# Substitutions in a minibinder against a Saccharospirillum PanZ family protein

The binder covers a largely helical surface of an acetyl-CoA sensor PanZ family protein from Saccharospirillum. Leucine, alanine, proline and tryptophan give this surface a nonpolar patch, bordered by charged side chains, glutamines and exposed backbone. The 65-residue minibinder meets it with its second and third helices and its C-terminal loop.

Target sequence: MPVTLDLLSRTPLSDLPETDAPDLARLAQDMRACPCYQSAWIAWQASAPGVRLHAARFNGRIVGVAFVEGDCVLSLGVRALTRGRGVGRRMVSVLAQQYPLRLSAQIHPELATFVSACLTSLADRK

Starting binder sequence: MEKEFKAYVALYEEIKNGGSQPMAKERTFVDMFVDLYAAAKKAGDKETVKLLSDYFDLFMEIILQ

Computed backbone of the complex, before any changes:
């Protein structure tokens, strides 16, 4: 079953499907050491203009999230249980098909390195 | 559910006020949210779902500080 990426509607946490809010809560805990992820989460929950959440799903469950504002990646997180399975690389690939992706100046340096490497790899494929 | 919800709120207050073992308490808080949210959703208890969610949002603001 491939990983799919869909835009999660801007809704209060209380209005999300039964499994989505718990999945997002566990992901937020997995990403607690990343301030840019936490800041992007709060902006999305506060309905900041233009902030969108793209959810990566495997078997219907959320396994990763990318926060994007315009074409700018604010942050990206992948569940600790699924790291090393290409979820993050797949998310960048799918998003790059939709946007001329750029990185936020406030993005975590290790995440910036990861996303830049993914974008470079995609550009090398002809 | 009332007893479990009171424990959830009490743990939020412990985290907000600081103290020992903050990472363990944060992990427990998320586990409680996950379990209680699912149970409240299944029960159709919209008020409890909203209260759980509001406290989770407050918790998220704390862990940024």

Every statement about binding rests on a prediction of the interface, so structures and outcomes alike are computed rather than measured. Each step makes one substitution in the parent sequence, the best binder up to that point, and is compared with it.

## Step 1: L64W

With L64W, in the C-terminal loop, predicted affinity is much higher. Leucine lies against target Q38 and I42, whereas tryptophan keeps Q38 and exchanges I42 for P35. The broad indole ring plausibly suits the nonpolar face of that proline. L64W enters the parent sequence.

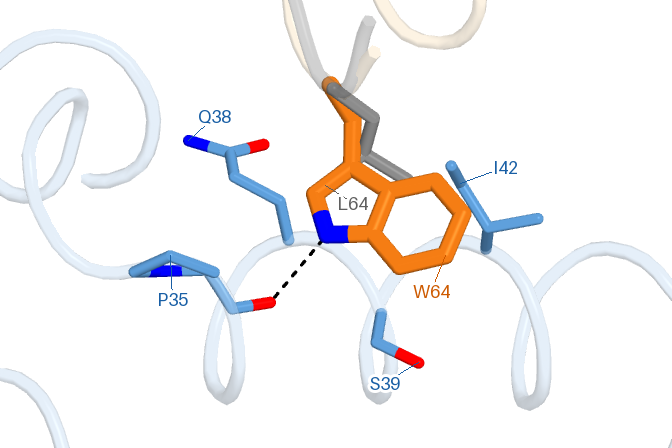
L64W near target P35, Q38, S39 and I42, with the old side chain gray, the new one orange and target residues blue. Dashes in these pictures mark polar contacts in a single prediction; only those that persist from model to model count as bonds in the text.

## Step 2: F33H

F33H, in helix 2, is predicted to be strongly deleterious. Phenylalanine covers target L13, A21 and A25, while the histidine variant cannot be placed reliably on the target. These nonpolar side chains probably offer a polar imidazole little in return for shedding water. F33 stays.

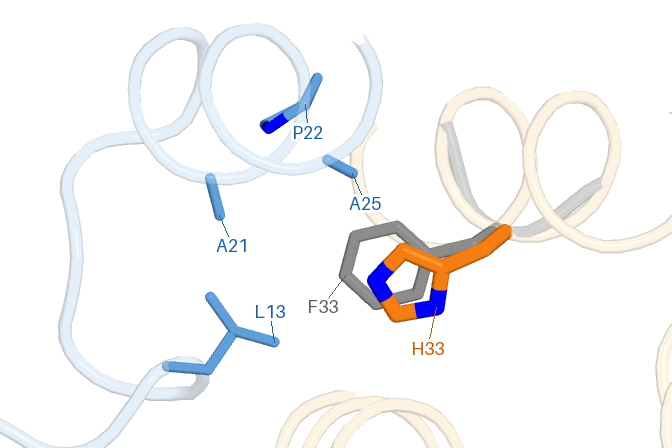
F33H, overlaid on the parent's pose, with target L13, A21, P22 and A25.

## Step 3: I63Y

Predicted binding is much weaker with the loop substitution I63Y. Isoleucine rests against target R32. Tyrosine finds no consistent partner, and the salt bridge from binder E26 to R32 also disappears, suggesting that the bulky ring disturbs the arrangement around this arginine. The substitution is dropped.

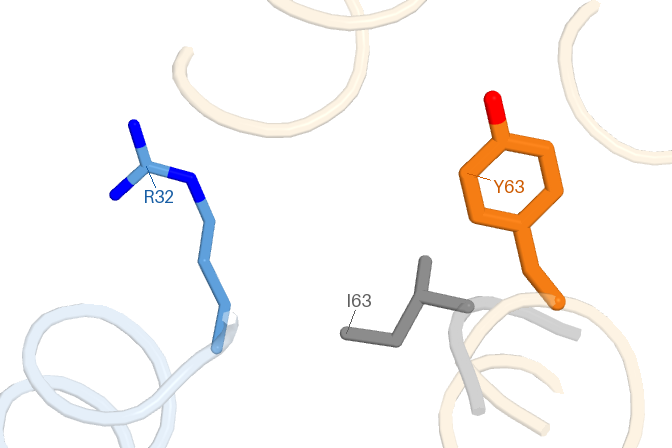
I63Y beside target R32.

## Step 4: K42N

K42N, in helix 2, is predicted to impair binding severely. Lysine lies along target E18 and forms a salt bridge with it, but the variant has no dependable binding geometry. Asparagine is shorter and uncharged, so lost reach and charge are a likely cause. The parent sequence keeps K42.

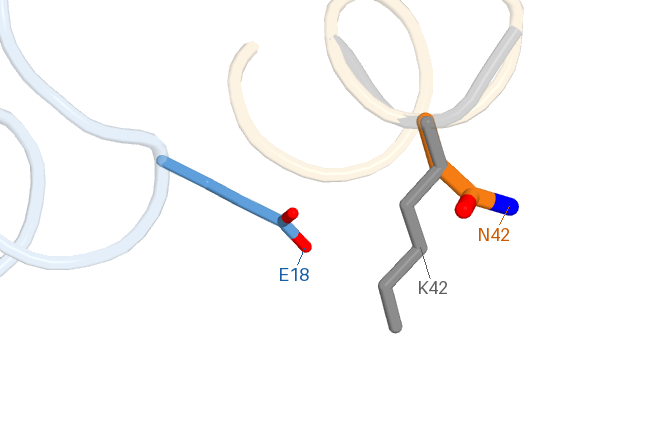
K42N, superimposed on the parent's pose, with target E18.

## Step 5: D31H

Predicted affinity is far lower for D31H, also in helix 2. Aspartate forms a salt bridge with target R26, which histidine cannot reproduce. The variant's placement is too uncertain to show whether that loss or the added ring is responsible. D31 is retained.

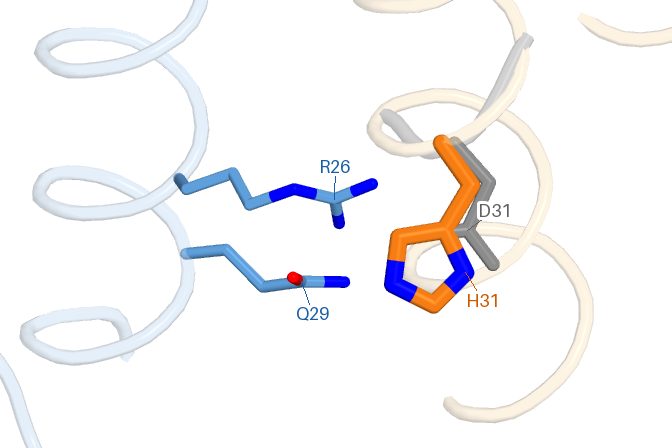
D31H, overlaid on the parent's pose, with target R26 and Q29.

## Step 6: D57N

D57N, in helix 3, is predicted to be beneficial. Aspartate only grazes target L13 and Q45, whereas asparagine sits against Q45 and hydrogen bonds to both it and target W41. An amide can donate as well as accept hydrogen bonds and is easier to bury than a carboxylate, which may explain the closer fit.

Nearby, binder F56 gains contact with target W41, binder E61 reaches target I42, and the backbone of binder M60 hydrogen bonds to target Q38. D57N joins L64W in the parent sequence.

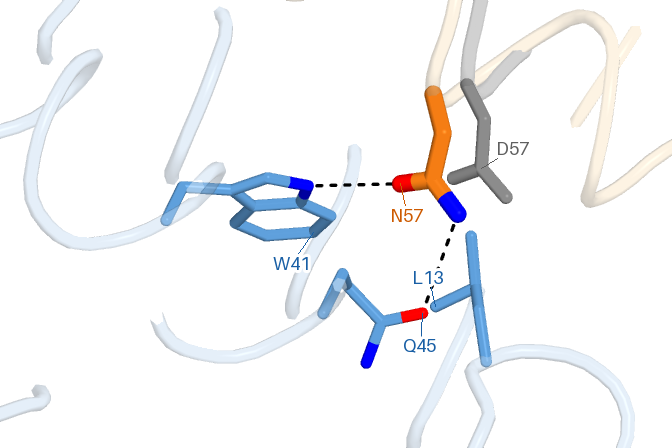
D57N with target L13, W41 and Q45.

## Step 7: K42R

K42R is predicted to be neutral. In the current parent sequence, lysine makes only marginal contact with target E18, while arginine lies against it and forms a salt bridge. Taken with K42N, this suggests that either long, positive side chain serves, and that closer pairing adds little. K42 remains.

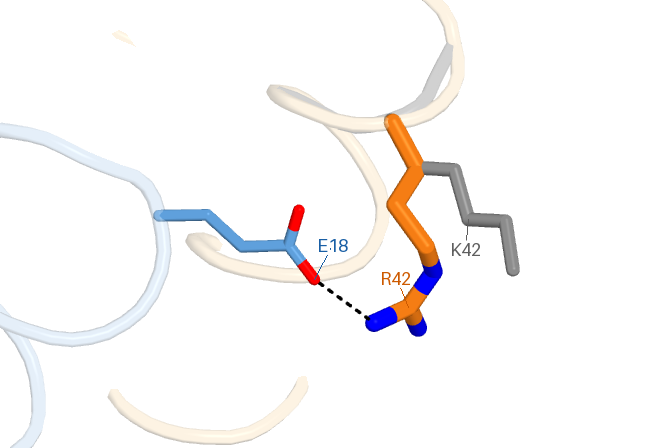
K42R beside target E18.

## Step 8: Y37F

Predicted binding is essentially unchanged by Y37F, in helix 2. Tyrosine hydrogen bonds to the backbone of target L13 and L16, and its ring covers E18, A21 and P22. Phenylalanine gives up those bonds, keeps the ring contacts and adds target S14, while binder W64 loses contact with target A33 and C34. The ring appears to matter more than the hydroxyl. Y37 is kept.

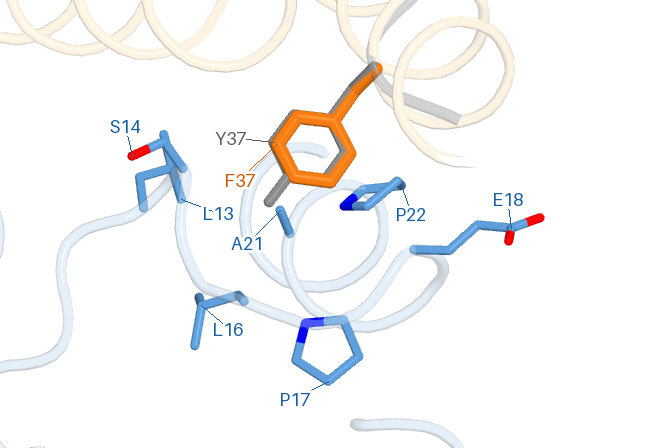
Y37F among target L13, S14, L16, P17, E18, A21 and P22.

## Step 9: V30Y

V30Y, in helix 2, leaves predicted affinity about the same. Valine contacts target A25 and Q29, and tyrosine shifts to A28 and Q29. The site seems to have room for a larger side chain, which merely trades one alanine for another. The parent sequence is unchanged.

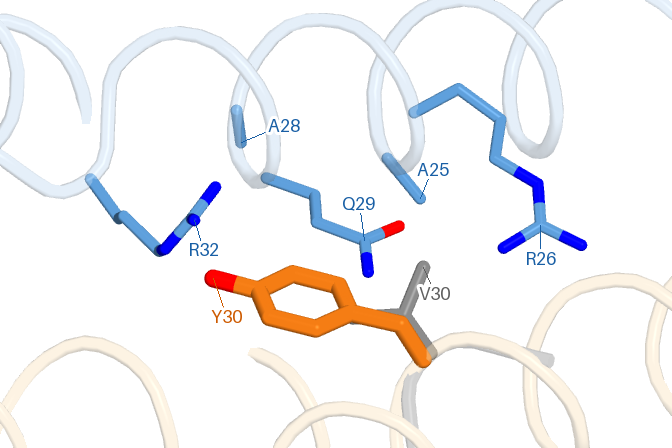
V30Y with target A25, R26, A28, Q29 and R32.

## Step 10: D31Q

D31Q is predicted to impair binding. The salt bridge to target R26 is lost, and glutamine makes no lasting contact in its place. Binder E26 gains packing against target R32, but binder F56 separates from target W41, and binder N57 loses its hydrogen bonds to W41 and Q45. Part of the cost may therefore arise along helix 3. D31Q is not adopted.

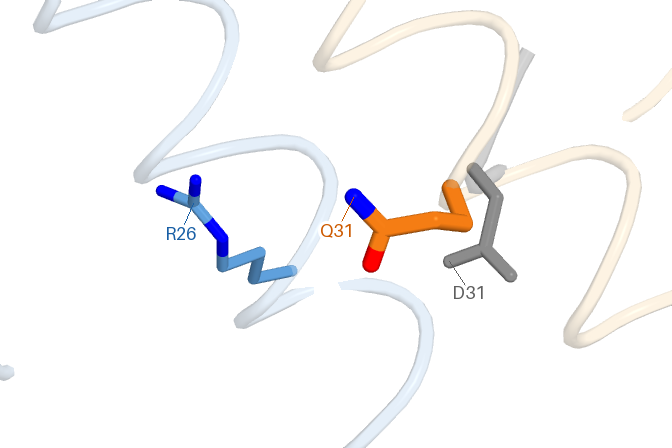
D31Q beside target R26.

## Step 11: D31V

With D31V, predicted binding is much weaker. Valine likewise gives up target R26 without finding another partner. Binder F33 loses target A21, and binder F56 and N57 lose their respective packing and hydrogen bond with target W41. A β-branched residue may fit this helix poorly and loosen the wider interface. Aspartate again stays.

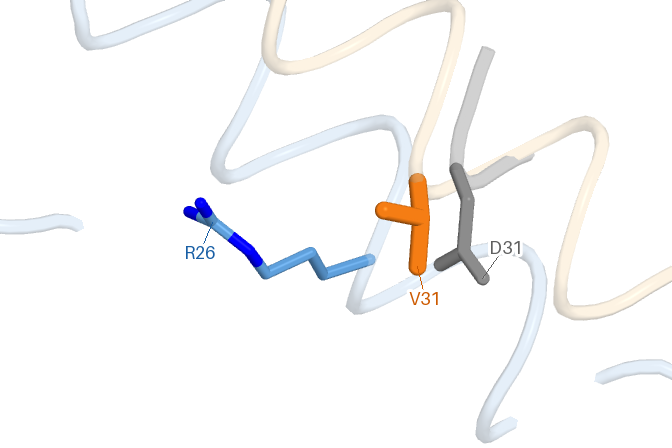
D31V beside target R26.

## Step 12: K41N

K41N, in helix 2, is predicted to be highly deleterious. Lysine hydrogen bonds to the backbone of target S14 and L16 and lies against E18. Asparagine keeps only the E18 contact, probably because it is too short to reach the backbone carbonyls. Binder F33 also loses target A21, and binder W64 loses target A33 and C34. K41 is retained.

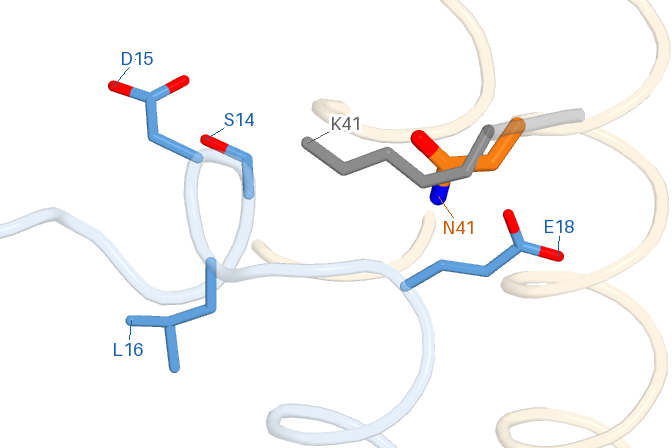
K41N with target S14, D15, L16 and E18.

## Step 13: I63P

I63P is predicted to improve binding. In this background, isoleucine and proline both just brush target R32 and Q38, and the changes occur at neighbouring positions. Binder F59 now lies against R32 and the backbone of binder I62 hydrogen bonds to it, although binder W64 loses target C34 and Q38. Proline restricts the backbone and may hold the loop in a shape that suits the arginine. I63P is carried forward.

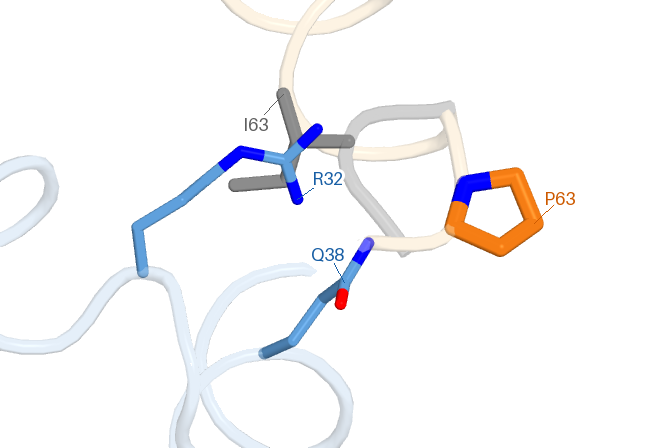
I63P with target R32 and Q38.

## Step 14: V30D

Predicted affinity is far lower with V30D. Valine sits against target A25 and Q29, whereas the aspartate variant yields no trustworthy arrangement of the complex. Since tyrosine is tolerated, the likely difficulty is a charge placed against the nonpolar patch. V30 stays.

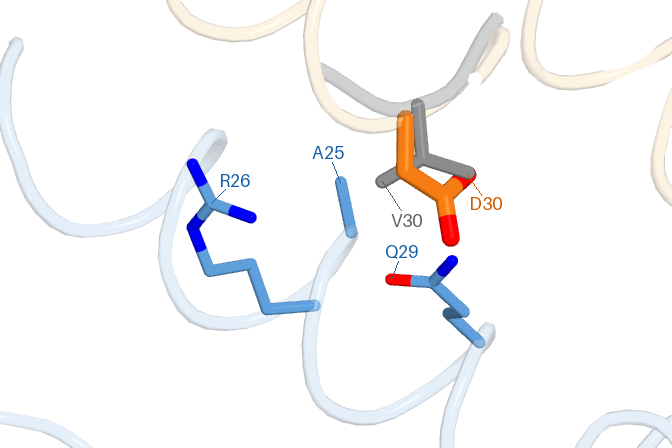
V30D, superimposed on the parent's pose, with target A25, R26 and Q29.

## Step 15: D31P

D31P is predicted to be neutral. Proline loses the salt bridge to target R26 and only skims Q29. Binder Y37 gains packing against target L13, while binder F33 loses target A21. The salt bridge thus appears dispensable, at least in a parent sequence containing P63. The contacts do not explain why proline, usually disruptive in helices, is tolerated when histidine, glutamine and valine are not. D31 is kept.

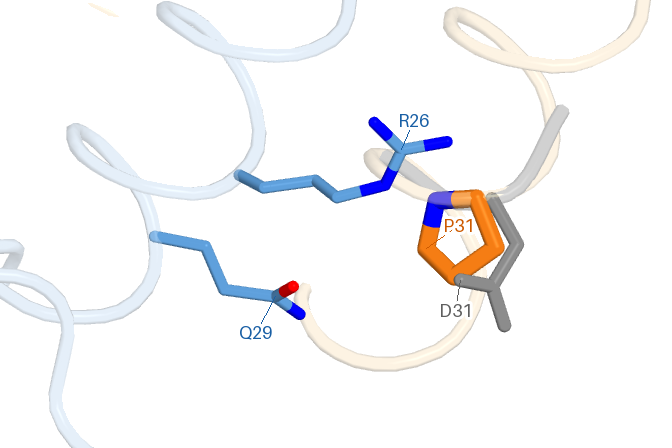
D31P with target R26 and Q29.

## Step 16: F59V

Predicted binding is weaker with F59V, in helix 3. The phenyl ring lies against target R32, whereas valine offers only a backbone hydrogen bond to it. Binder M60 exchanges target A28 for R32, and binder F33 loses target A21. An aromatic face probably supports the long arginine side chain better than a small, branched group. F59 remains.

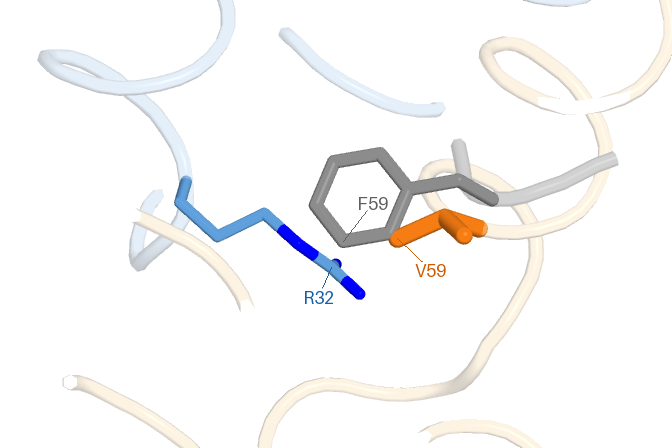
F59V beside target R32.

## The design with D57N, I63P and L64W

The best design in the series is that of step 13, which combines D57N, I63P and L64W. Its predicted affinity is much higher than that of the starting binder, and its interface is modelled with confidence.

Final binder sequence: MEKEFKAYVALYEEIKNGGSQPMAKERTFVDMFVDLYAAAKKAGDKETVKLLSDYFNLFMEIPWQ

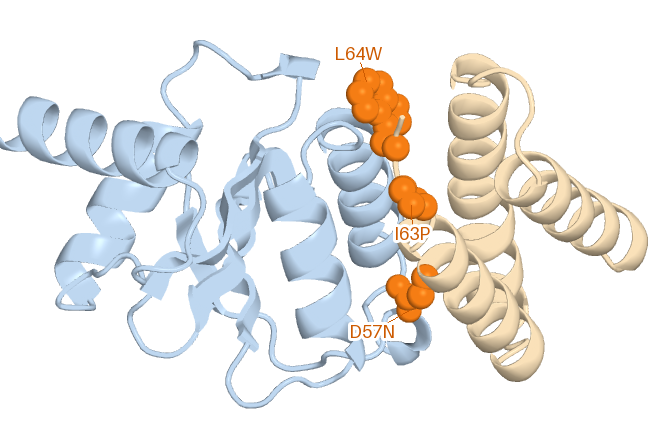
The whole final complex, with the target pale blue, the binder pale orange and the side chains of N57, P63 and W64 as orange spheres.

## What the predictions favor

On binder helix 2, the predictions favor nonpolar contact with target L13, A21, P22 and A25. This comes from phenylalanine at 33, tyrosine or phenylalanine at 37, valine or tyrosine at 30, and the untested V34. Long, positive side chains suit the region around target E18: lysine at 41, which reaches the target backbone, and lysine or arginine at 42. Aspartate suits position 31, opposite target R26, and only proline matches it among the replacements tried.

On helix 3 and the loop, binder F56 and M60, also untested, extend the nonpolar contact to target W41. The preferred residues around them are asparagine at 57 for target W41 and Q45, phenylalanine at 59 for target R32, proline at 63 and tryptophan at 64.

The predictions disfavor histidine at 33 or aspartate at 30 against the nonpolar patch, and a short amide at 41 or 42. They also argue against histidine, glutamine or valine at 31, valine at 59 and tyrosine at 63.